How does a protein grip a surface on which oily and charged side chains lie side by side? Covering the oily ones frees them from water, but covering a charge is costly unless the binder supplies a partner for it. That is the problem posed by this site on a type II toxin-antitoxin system death-on-curing family toxin from Thermoleophilia. Our binder is a nanobody, with residues numbered sequentially along each chain instead of by an antibody convention. Every structure here is computed, and each change in binding reflects how a prediction model rates that variant's interface, with nothing measured.

The target sequence is: MIPRWRPTVEDYLDLAAVVLDTEHGTLARLPRAALAESAVEAPFASFGGQEAYPDLVEQAAVLVEHLVQNHPLPDGNKRAGFLMAARFLEANGRPWGPQDVERDAGLIEELAAGRVSRAAVTAWITERSG

The starting nanobody is: EVQLQASGGGLVQAGGSLRLSCAASGRLSDISYTAWFRQAPGKEREFVTAIFSNGIIWSYTDSVKGRFTISRDNAKNTVYLEMNSLKPEDTAVYYCATIDFDFDSSDNIRGYYYYWGQGTQVTVSS

Modelled complex:
């Protein structure tokens, strides 16, 4: 059995550097960089000796939720958060799709604003990946 | 409209090498990336590696690290997967896909588009 791939803050910052057209090192020195680390670790939290989120799709929902809402970057948090969750899913055998994304436009915005639940994000990812 | 053509598969002895190509037509955004996936008989599709349009390598799945190298040639709009030290467990149909994301000025996702190439068979004999 292949262990589940888990992103690191370094993976996120590499992605964020592409999104912002800047260098990893520049982002790593920003005051809010620690918020990215907590966001990346959140899906894999344990509680009372048990994983809080054992399901892959829910882990991805937690990941995008925290990266988008924690606002670790000065700009591009929605883009970087979505792409990180998509990469996480792809790396674990669940590539992102299908292609009708205009109906999904705004979900990440609603997530950033705190207007959608994690259950709704999890359902959305379930429909749009696999 | 983007179209992809994957090629370069074949039969090779364990320990051997192959180079797969994924040629793209059409224009992709700066934040698009091209990924290689593989699917062995009776198994789910597995991510292998990906590269952004600007050449930054996104990641390698652990089972291929140190053996596979992804690269791109912007002049030919082609992504390559150089596979070395091949093992029988690398036997699979390999697919390339390019993922293009469209964001508005407020960073909302306006669209995302997957463009898939046809698979190319890689068979590694023991």
């Amino acid at each position: 059995m292949i262990p589940r791939w888990r992103p690191t803050v370094e993976d996120y910052l590499d992605l964020a550097a592409v999104v912002l057209d800047t260098e990893h090192g520049t982002l790593a020195r920003l005051p809010r960089a620690a918020l990215a680390e907590s966001a990346v670790e959140a899906p894999f939290a344990s509680f009372g000796g048990q994983e809080a989120y054992p399901d892959l799709v829910e882990q991805a929902a937690v990941l995008v939720e925290h990266l988008v809402q924690n606002h670790p970057l000065p700009d591009g948090n929605k883009r970087a958060g979505f792409l990180m969750a998509a990469r996480f899913l792809e790396a674990n055998g669940r590539p992102w799709g299908p292609q009708d994304v205009e109906r999904d436009a705004g979900l990440i915005e609603e997530l950033a604003a705190g207007r959608v639940s994690r259950a709704a994000v999890t359902a959305w990812i379930t429909e749009r990946s696999g | 409209e983007v179209q992809l053509q994957a090629s370069g598969g074949g039969l090779v002895q364990a320990g051997g090498s192959l180079r797969l190509s994924c040629a793209a037509s059409g224009r992709l955004s700066d934040i698009s990336y091209t990924a290689w996936f593989r699917q062995a008989p009776g198994k789910e599709r597995e991510f292998v590696t990906a590269i952004f349009s600007n050449g930054i390598i996104w990641s390698y799945t652990d089972s291929v690290k140190g053996r596979f190298t992804i690269s791109r040639d912007n002049a030919k709009n082609t992504v390559y997967l150089e596979m070395n030290s091949l093992k029988p467990e690398d036997t699979a149909v390999y697919y390339c896909a390019t993922i293009d994301f469209d964001f508005d000025s407020s960073d909302n996702i306006r669209g995302y588009y997957y463009y898939w190439g046809q698979g190319t068979q890689v068979t590694v004999s023991s």

The site is mostly helical. The target offers nonpolar Leu15, Val18, Phe82 and Leu83, charged Lys78, Arg79, Arg87 and Glu90, and a loop bearing Trp96. Each variant is compared with the template, meaning the best design up to that point.

What does Asp102→Tyr do in the binder's CDR3 loop? The score is essentially unchanged, and the template stays. Neither side chain makes a steady contact with the target, so trading a charge for a ring probably has little to act on. The binder's Ile56 loses its contact with the target's Val18, at no evident cost.

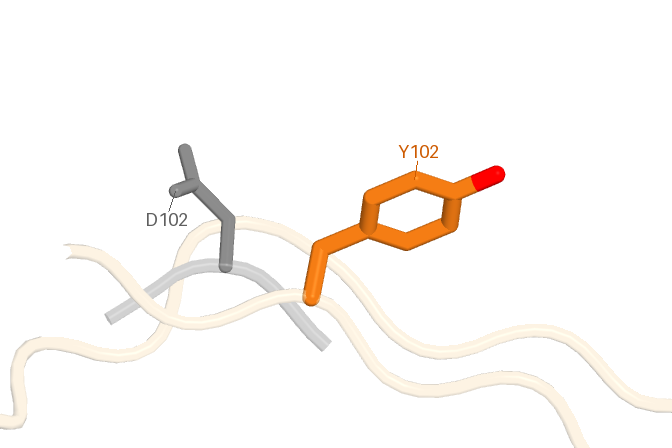
Asp102→Tyr, with the old side chain gray and the new one orange; target residues are blue in these close-ups, but none is near enough to appear here. These views use one predicted model apiece and draw its polar contacts as dashes; some don't hold up in repeat predictions, and the text doesn't count them.

How about Tyr114→Arg, further along CDR3? This variant is predicted to bind more tightly and becomes the template. The tyrosine hydrogen-bonds to the target's Glu90 and to the backbone of Trp96, while resting against Trp96 and Gly97. Arginine keeps the backbone bond and forms a salt bridge with Glu90. Pairing that carboxylate with a positive charge seems to outweigh both the ring's packing and the nonpolar contacts lost at the binder's Phe47, Ile56 and Trp58.

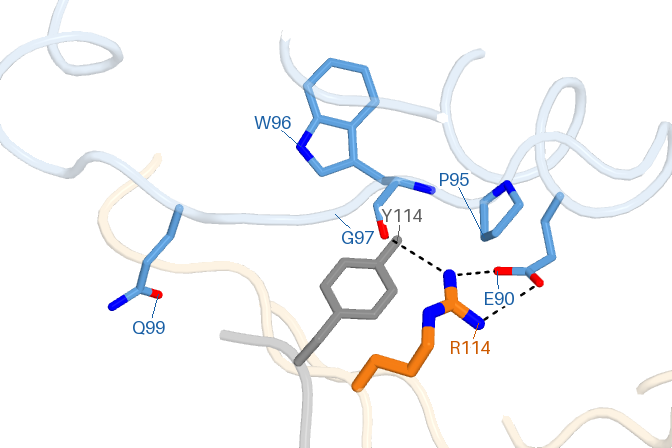
Tyr114→Arg beside the target's Glu90, Pro95, Trp96, Gly97 and Gln99.

What follows from Gly111→Asp, in the same loop? The calculation disfavors it, so glycine stays. Glycine only grazes the target's Gln99 and Val101, and aspartate grazes just Val101. Neighboring contacts shift, with the binder's Ile31 moving from the target's Val18 to Arg79, but none clearly explains the result. Perhaps the loop needs glycine's flexibility, or an unpaired charge sits poorly beside valine.

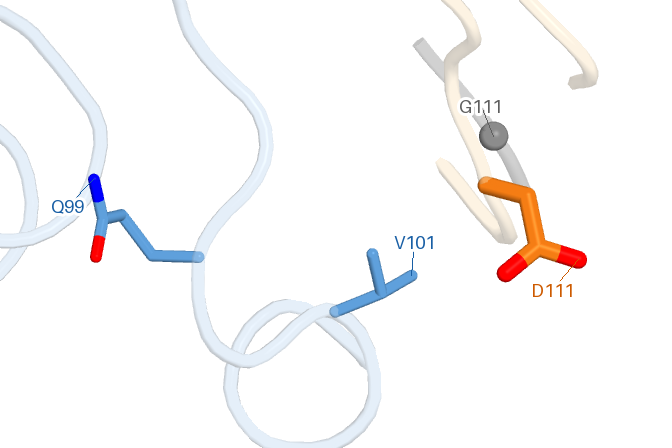
Gly111→Asp near the target's Gln99 and Val101.

What happens when Phe103→Tyr adds a hydroxyl to a CDR3 ring? The variant is expected to be a much weaker binder and is set aside. The phenylalanine lies against the target's Arg79, Phe82 and Leu83. With tyrosine, the model finds no convincing placement for the nanobody, so there are no new contacts to read. A likely explanation is that this largely nonpolar spot has neither room nor a partner for a polar group.

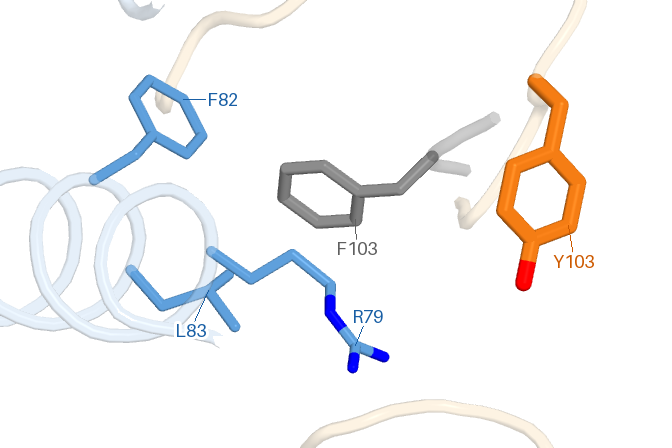
Phe103→Tyr, overlaid on the template's pose, with the target's Arg79, Phe82 and Leu83.

And Phe101→Glu, two residues earlier? It underperforms badly in silico, and the template is kept. Phe101 covers the target's Phe82, Leu83 and Ala86, whereas the glutamate variant yields no reliable complex. None of those target side chains can compensate a carboxylate, so the substitution presumably gives up hydrophobic packing and asks a charge to leave water for nothing.

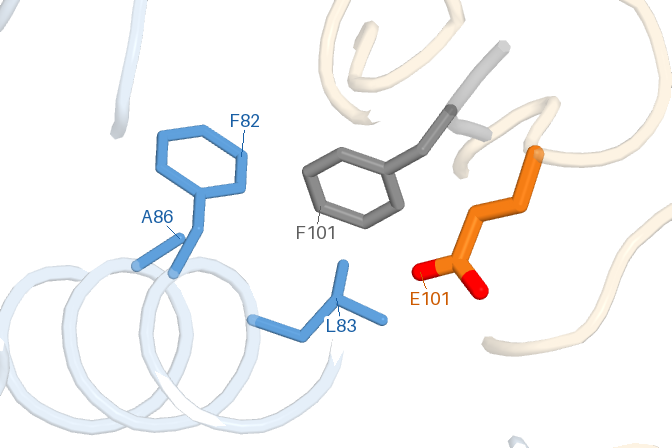
Phe101→Glu, superimposed on the template's pose, with the target's Phe82, Leu83 and Ala86.

How does Phe103→Glu fare? It is far inferior by the score, so phenylalanine remains. Again the binding geometry is too uncertain to interpret. One might imagine glutamate pairing with the target's Arg79, but the ring it replaces also covers Phe82 and Leu83. Taken together, the tyrosine and glutamate results suggest that this position needs a wholly nonpolar side chain.

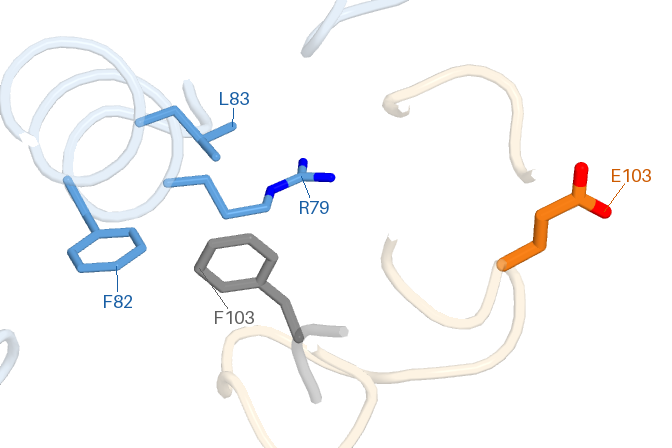
Phe103→Glu, placed in the template's pose, with the target's Arg79, Phe82 and Leu83.

Turning to CDR2, what comes of Ile56→Arg? Predicted binding stays about level, and the template does not change. Isoleucine rests against the target's Asp14. Arginine instead lies along Val18 and reaches Glu23 for a salt bridge, while the binder's Asn108 picks up contact with the target's Ala105. The new ion pair may only just repay the cost of desolvating and ordering a long, flexible side chain.

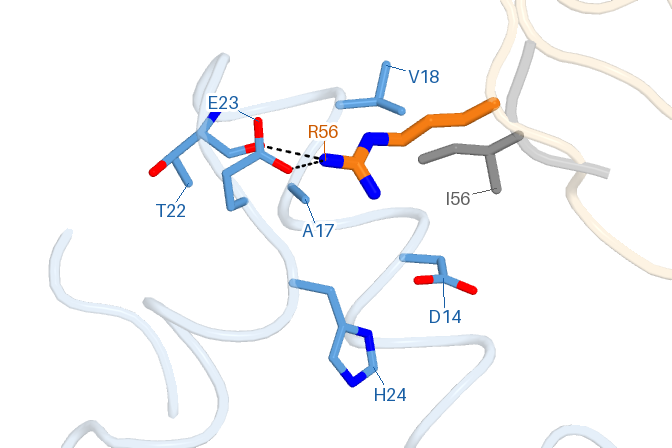
Ile56→Arg among the target's Asp14, Ala17, Val18, Thr22, Glu23 and His24.

What is the effect of Tyr112→Asp in CDR3? The variant is predicted to bind more weakly and is not retained. Tyrosine leans on the target's Trp96 and Gly97 and hydrogen-bonds to the Trp96 backbone. Aspartate touches Gly97 and Pro98 but no longer engages the tryptophan. The binder's Phe103 also loses the target's Phe82, and gains at the binder's Trp58 and Asp107 apparently cannot compensate. A large ring seems to suit this target loop better than a short acid.

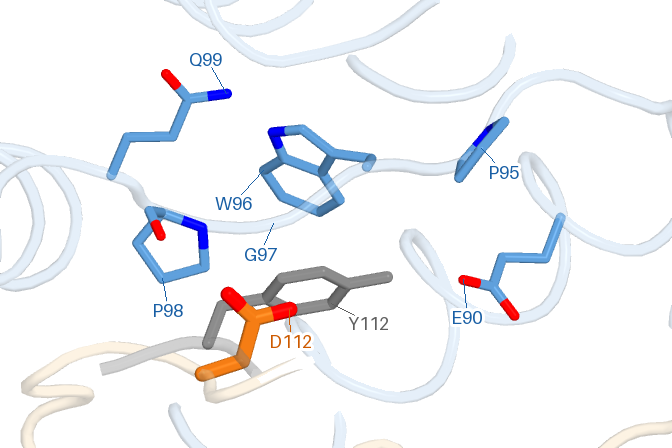
Tyr112→Asp against the target's Glu90 and the loop from Pro95 to Gln99.

Where does Ile57→Asp, in CDR2, lead? It outperforms the template in silico and is carried forward with Arg114. Neither residue at position 57 has a lasting target contact. Elsewhere, the binder's Tyr33 gains packing against the target's Glu90, and the binder's Asn54 takes over from Ile31 at the target's Val18. The loop may settle a little differently, but no direct contact accounts for the gain.

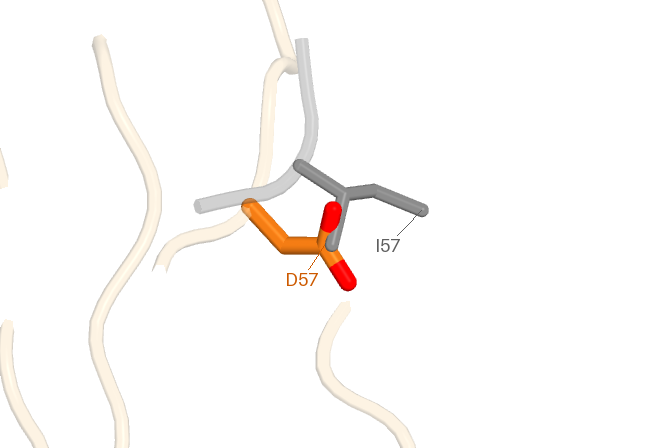
Ile57→Asp, with no target residue close enough to be drawn.

What does the smaller side chain of Phe52→Val mean for CDR2? Much weaker binding is predicted, and the ring is kept. Phenylalanine spans the target's Leu15, Val18 and Arg87, while valine reaches only Val18. The binder's Trp58 gains contact with Leu15 but leaves Glu90, and the binder's Tyr33 loses its hydrogen bond to Glu90. Being nonpolar is evidently not enough here, and the ring's size probably also helps position its neighbors.

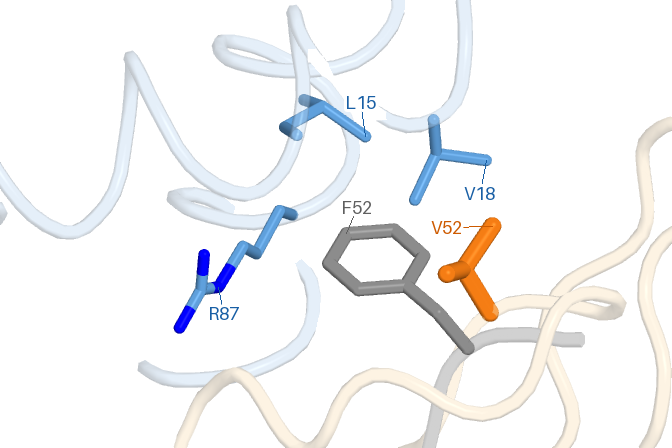
Phe52→Val facing the target's Leu15, Val18 and Arg87.

What should we expect from Asp107→Leu in CDR3? The calculation strongly disfavors it, leaving the template in place. The aspartate nestles against the target's Gly76, Lys78 and Arg79, hydrogen-bonds to the backbone of Asn77, Lys78 and Arg79, and forms a salt bridge with Arg79. Backbone NH groups beside a positive side chain make a natural home for a carboxylate. Leucine is similar in shape but cannot make these polar interactions, which plausibly explains why no dependable pose emerges.

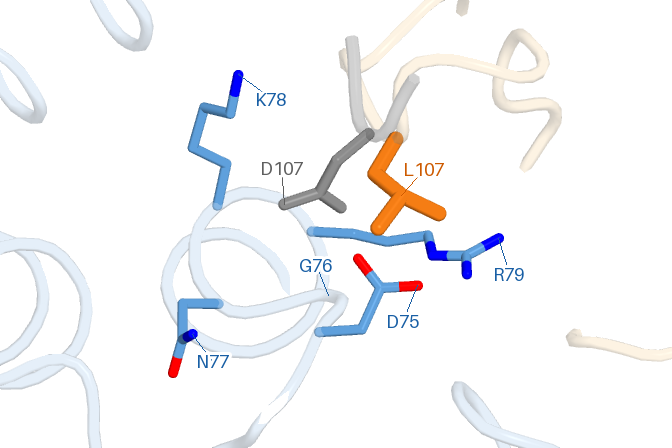
Asp107→Leu, overlaid on nothing but its local surroundings, the target's Asp75, Gly76, Asn77, Lys78 and Arg79.

What about Asp30→Ser in CDR1? This variant is expected to be a stronger binder, and it becomes the template. Neither aspartate nor serine is in steady touch with the target, and no contacts change elsewhere. Removing a negative charge might ease longer-range repulsion from the target's acidic residues, but the contacts themselves offer no explanation.

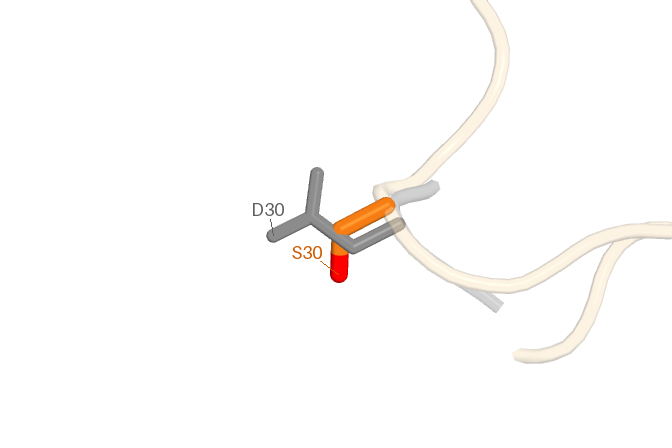
Asp30→Ser, with no target residue within drawing distance.

How does the interface respond to Trp58→Met in CDR2? The variant falls far below the template by the score, so tryptophan stays. Its broad indole lies against the target's Arg87 and Glu90, whereas methionine holds only Arg87. A new contact between the binder's Ile99 and the target's Trp96 does not rescue it. A slim, flexible chain probably cannot cover these long side chains as a rigid, flat ring does.

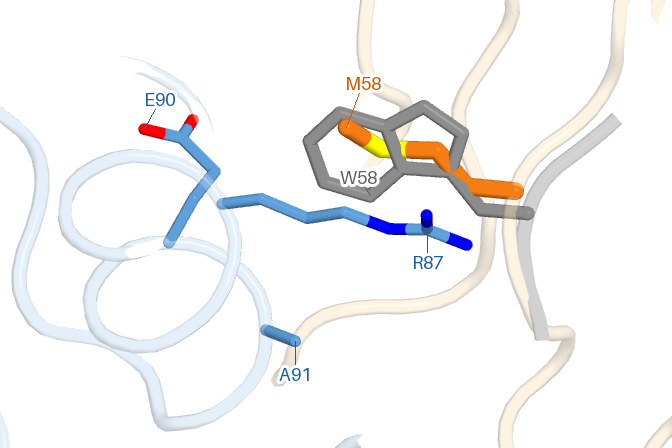
Trp58→Met next to the target's Arg87, Glu90 and Ala91.

What does Ile56→Arg do now that the template carries Asp57 and Ser30? This time it is predicted to bind more weakly, and isoleucine is retained. Where isoleucine simply touches the target's Asp14, arginine makes a salt bridge and a backbone hydrogen bond with it and also lies against Val18. However, the binder's Phe52 loses the target's Arg87, and added contacts near the target's Trp96 seem not to offset that. In neither template does arginine's salt bridge yield a net gain, so its costs may depend on how the surrounding loop sits.

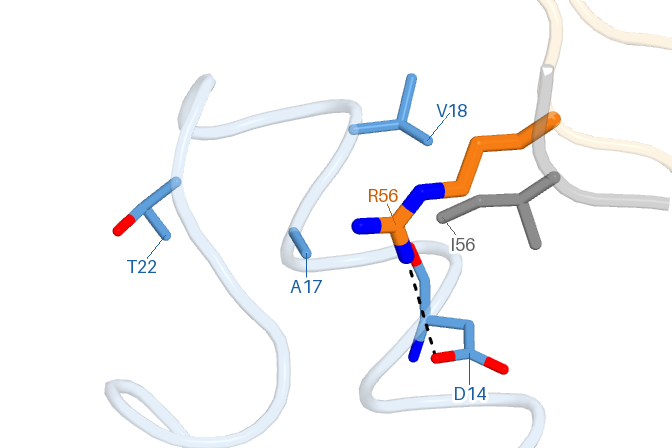
Ile56→Arg with the target's Asp14, Ala17, Val18 and Thr22.

What results from Ile99→Val, which trims a carbon at the base of CDR3? The calculation favors it, and valine joins the template. Both residues merely brush the target's Glu90, and no other contact changes. The smaller side chain might let the loop sit more comfortably, although the contacts do not show why it helps.

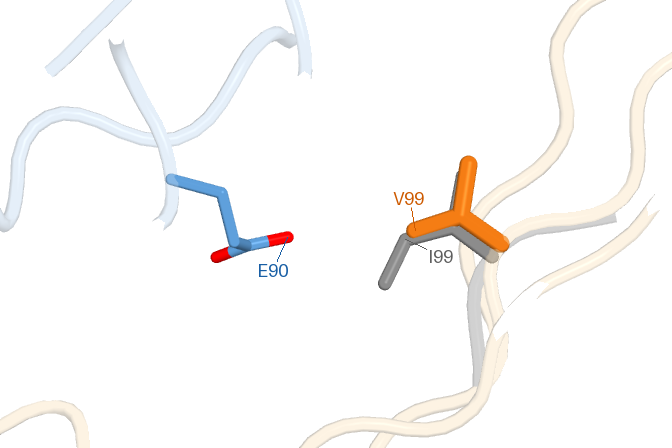
Ile99→Val near the target's Glu90.

How does Asn108→Arg in CDR3 compare? It performs about the same in silico and is not adopted. Asparagine makes only glancing contact with the target's Lys78 and Glu109, while arginine forms a salt bridge with Glu109. Competition from water, or the positive charge of nearby Lys78, may cancel the benefit. As at position 56, a new ion pair does not guarantee a better prediction.

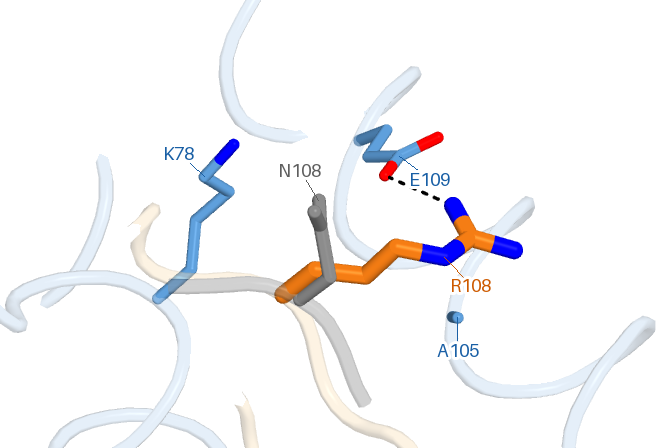
Asn108→Arg beside the target's Lys78, Ala105 and Glu109.

And how does Asp107→Leu behave in the template with Ser30 and Val99? Once more it is expected to be a far weaker binder, and aspartate stays. The aspartate bonds to the backbone of the target's Lys78 and Arg79 and pairs with the Arg79 side chain, while the leucine variant again has no trustworthy pose. Removing the charge would relieve repulsion from the target's nearby Asp75, but the polar network appears to matter much more.

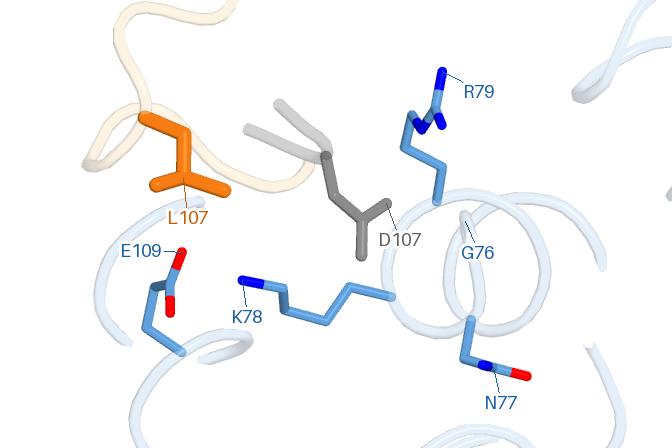
Asp107→Leu, superimposed on the template's pose, with the target's Gly76, Asn77, Lys78, Arg79 and Glu109.

The best design overall therefore combines Asp30→Ser, Ile57→Asp, Ile99→Val and Tyr114→Arg. It is predicted to bind far more tightly than the starting nanobody, and its interface is modelled with confidence.

Its sequence is: EVQLQASGGGLVQAGGSLRLSCAASGRLSSISYTAWFRQAPGKEREFVTAIFSNGIDWSYTDSVKGRFTISRDNAKNTVYLEMNSLKPEDTAVYYCATVDFDFDSSDNIRGYYRYWGQGTQVTVSS

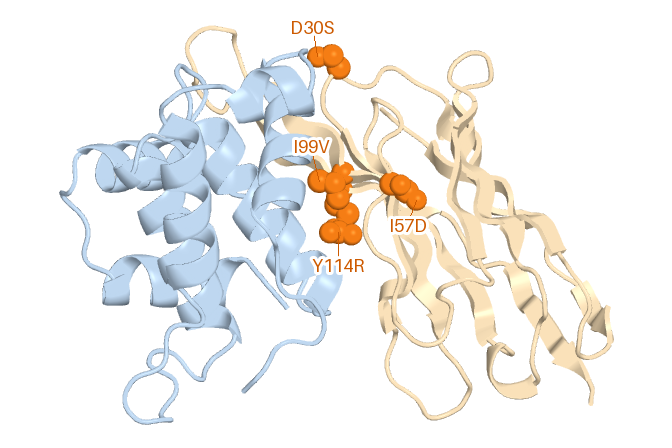
The whole final complex, with the target pale blue, the binder pale orange and the side chains that differ from the start shown as orange spheres.

So what does this target want from a binder? The predictions favor nonpolar rings at binder positions 101 and 103, over the target's Phe82 and Leu83. They favor large aromatics at 52, spanning the target's Leu15, Val18 and Arg87, and at 58, across Arg87 and Glu90, along with tyrosine at 112 against Trp96. Charge is favored where it meets a well-placed partner: the binder's Asp107 at the target's backbone and Arg79, and the binder's Arg114 at the target's Glu90. Ser30, Asp57 and Val99 in the binder are also preferred, though for reasons the contacts leave open.

The predictions argue against putting polar groups on the Phe82 and Leu83 patch, shrinking the aromatics, making position 107 nonpolar or replacing Gly111 with an acid. Extra salt bridges from positions 56 and 108 bring no computed advantage. The favored binder keeps its rings on the target's nonpolar surfaces and its key charges with partners that can satisfy them.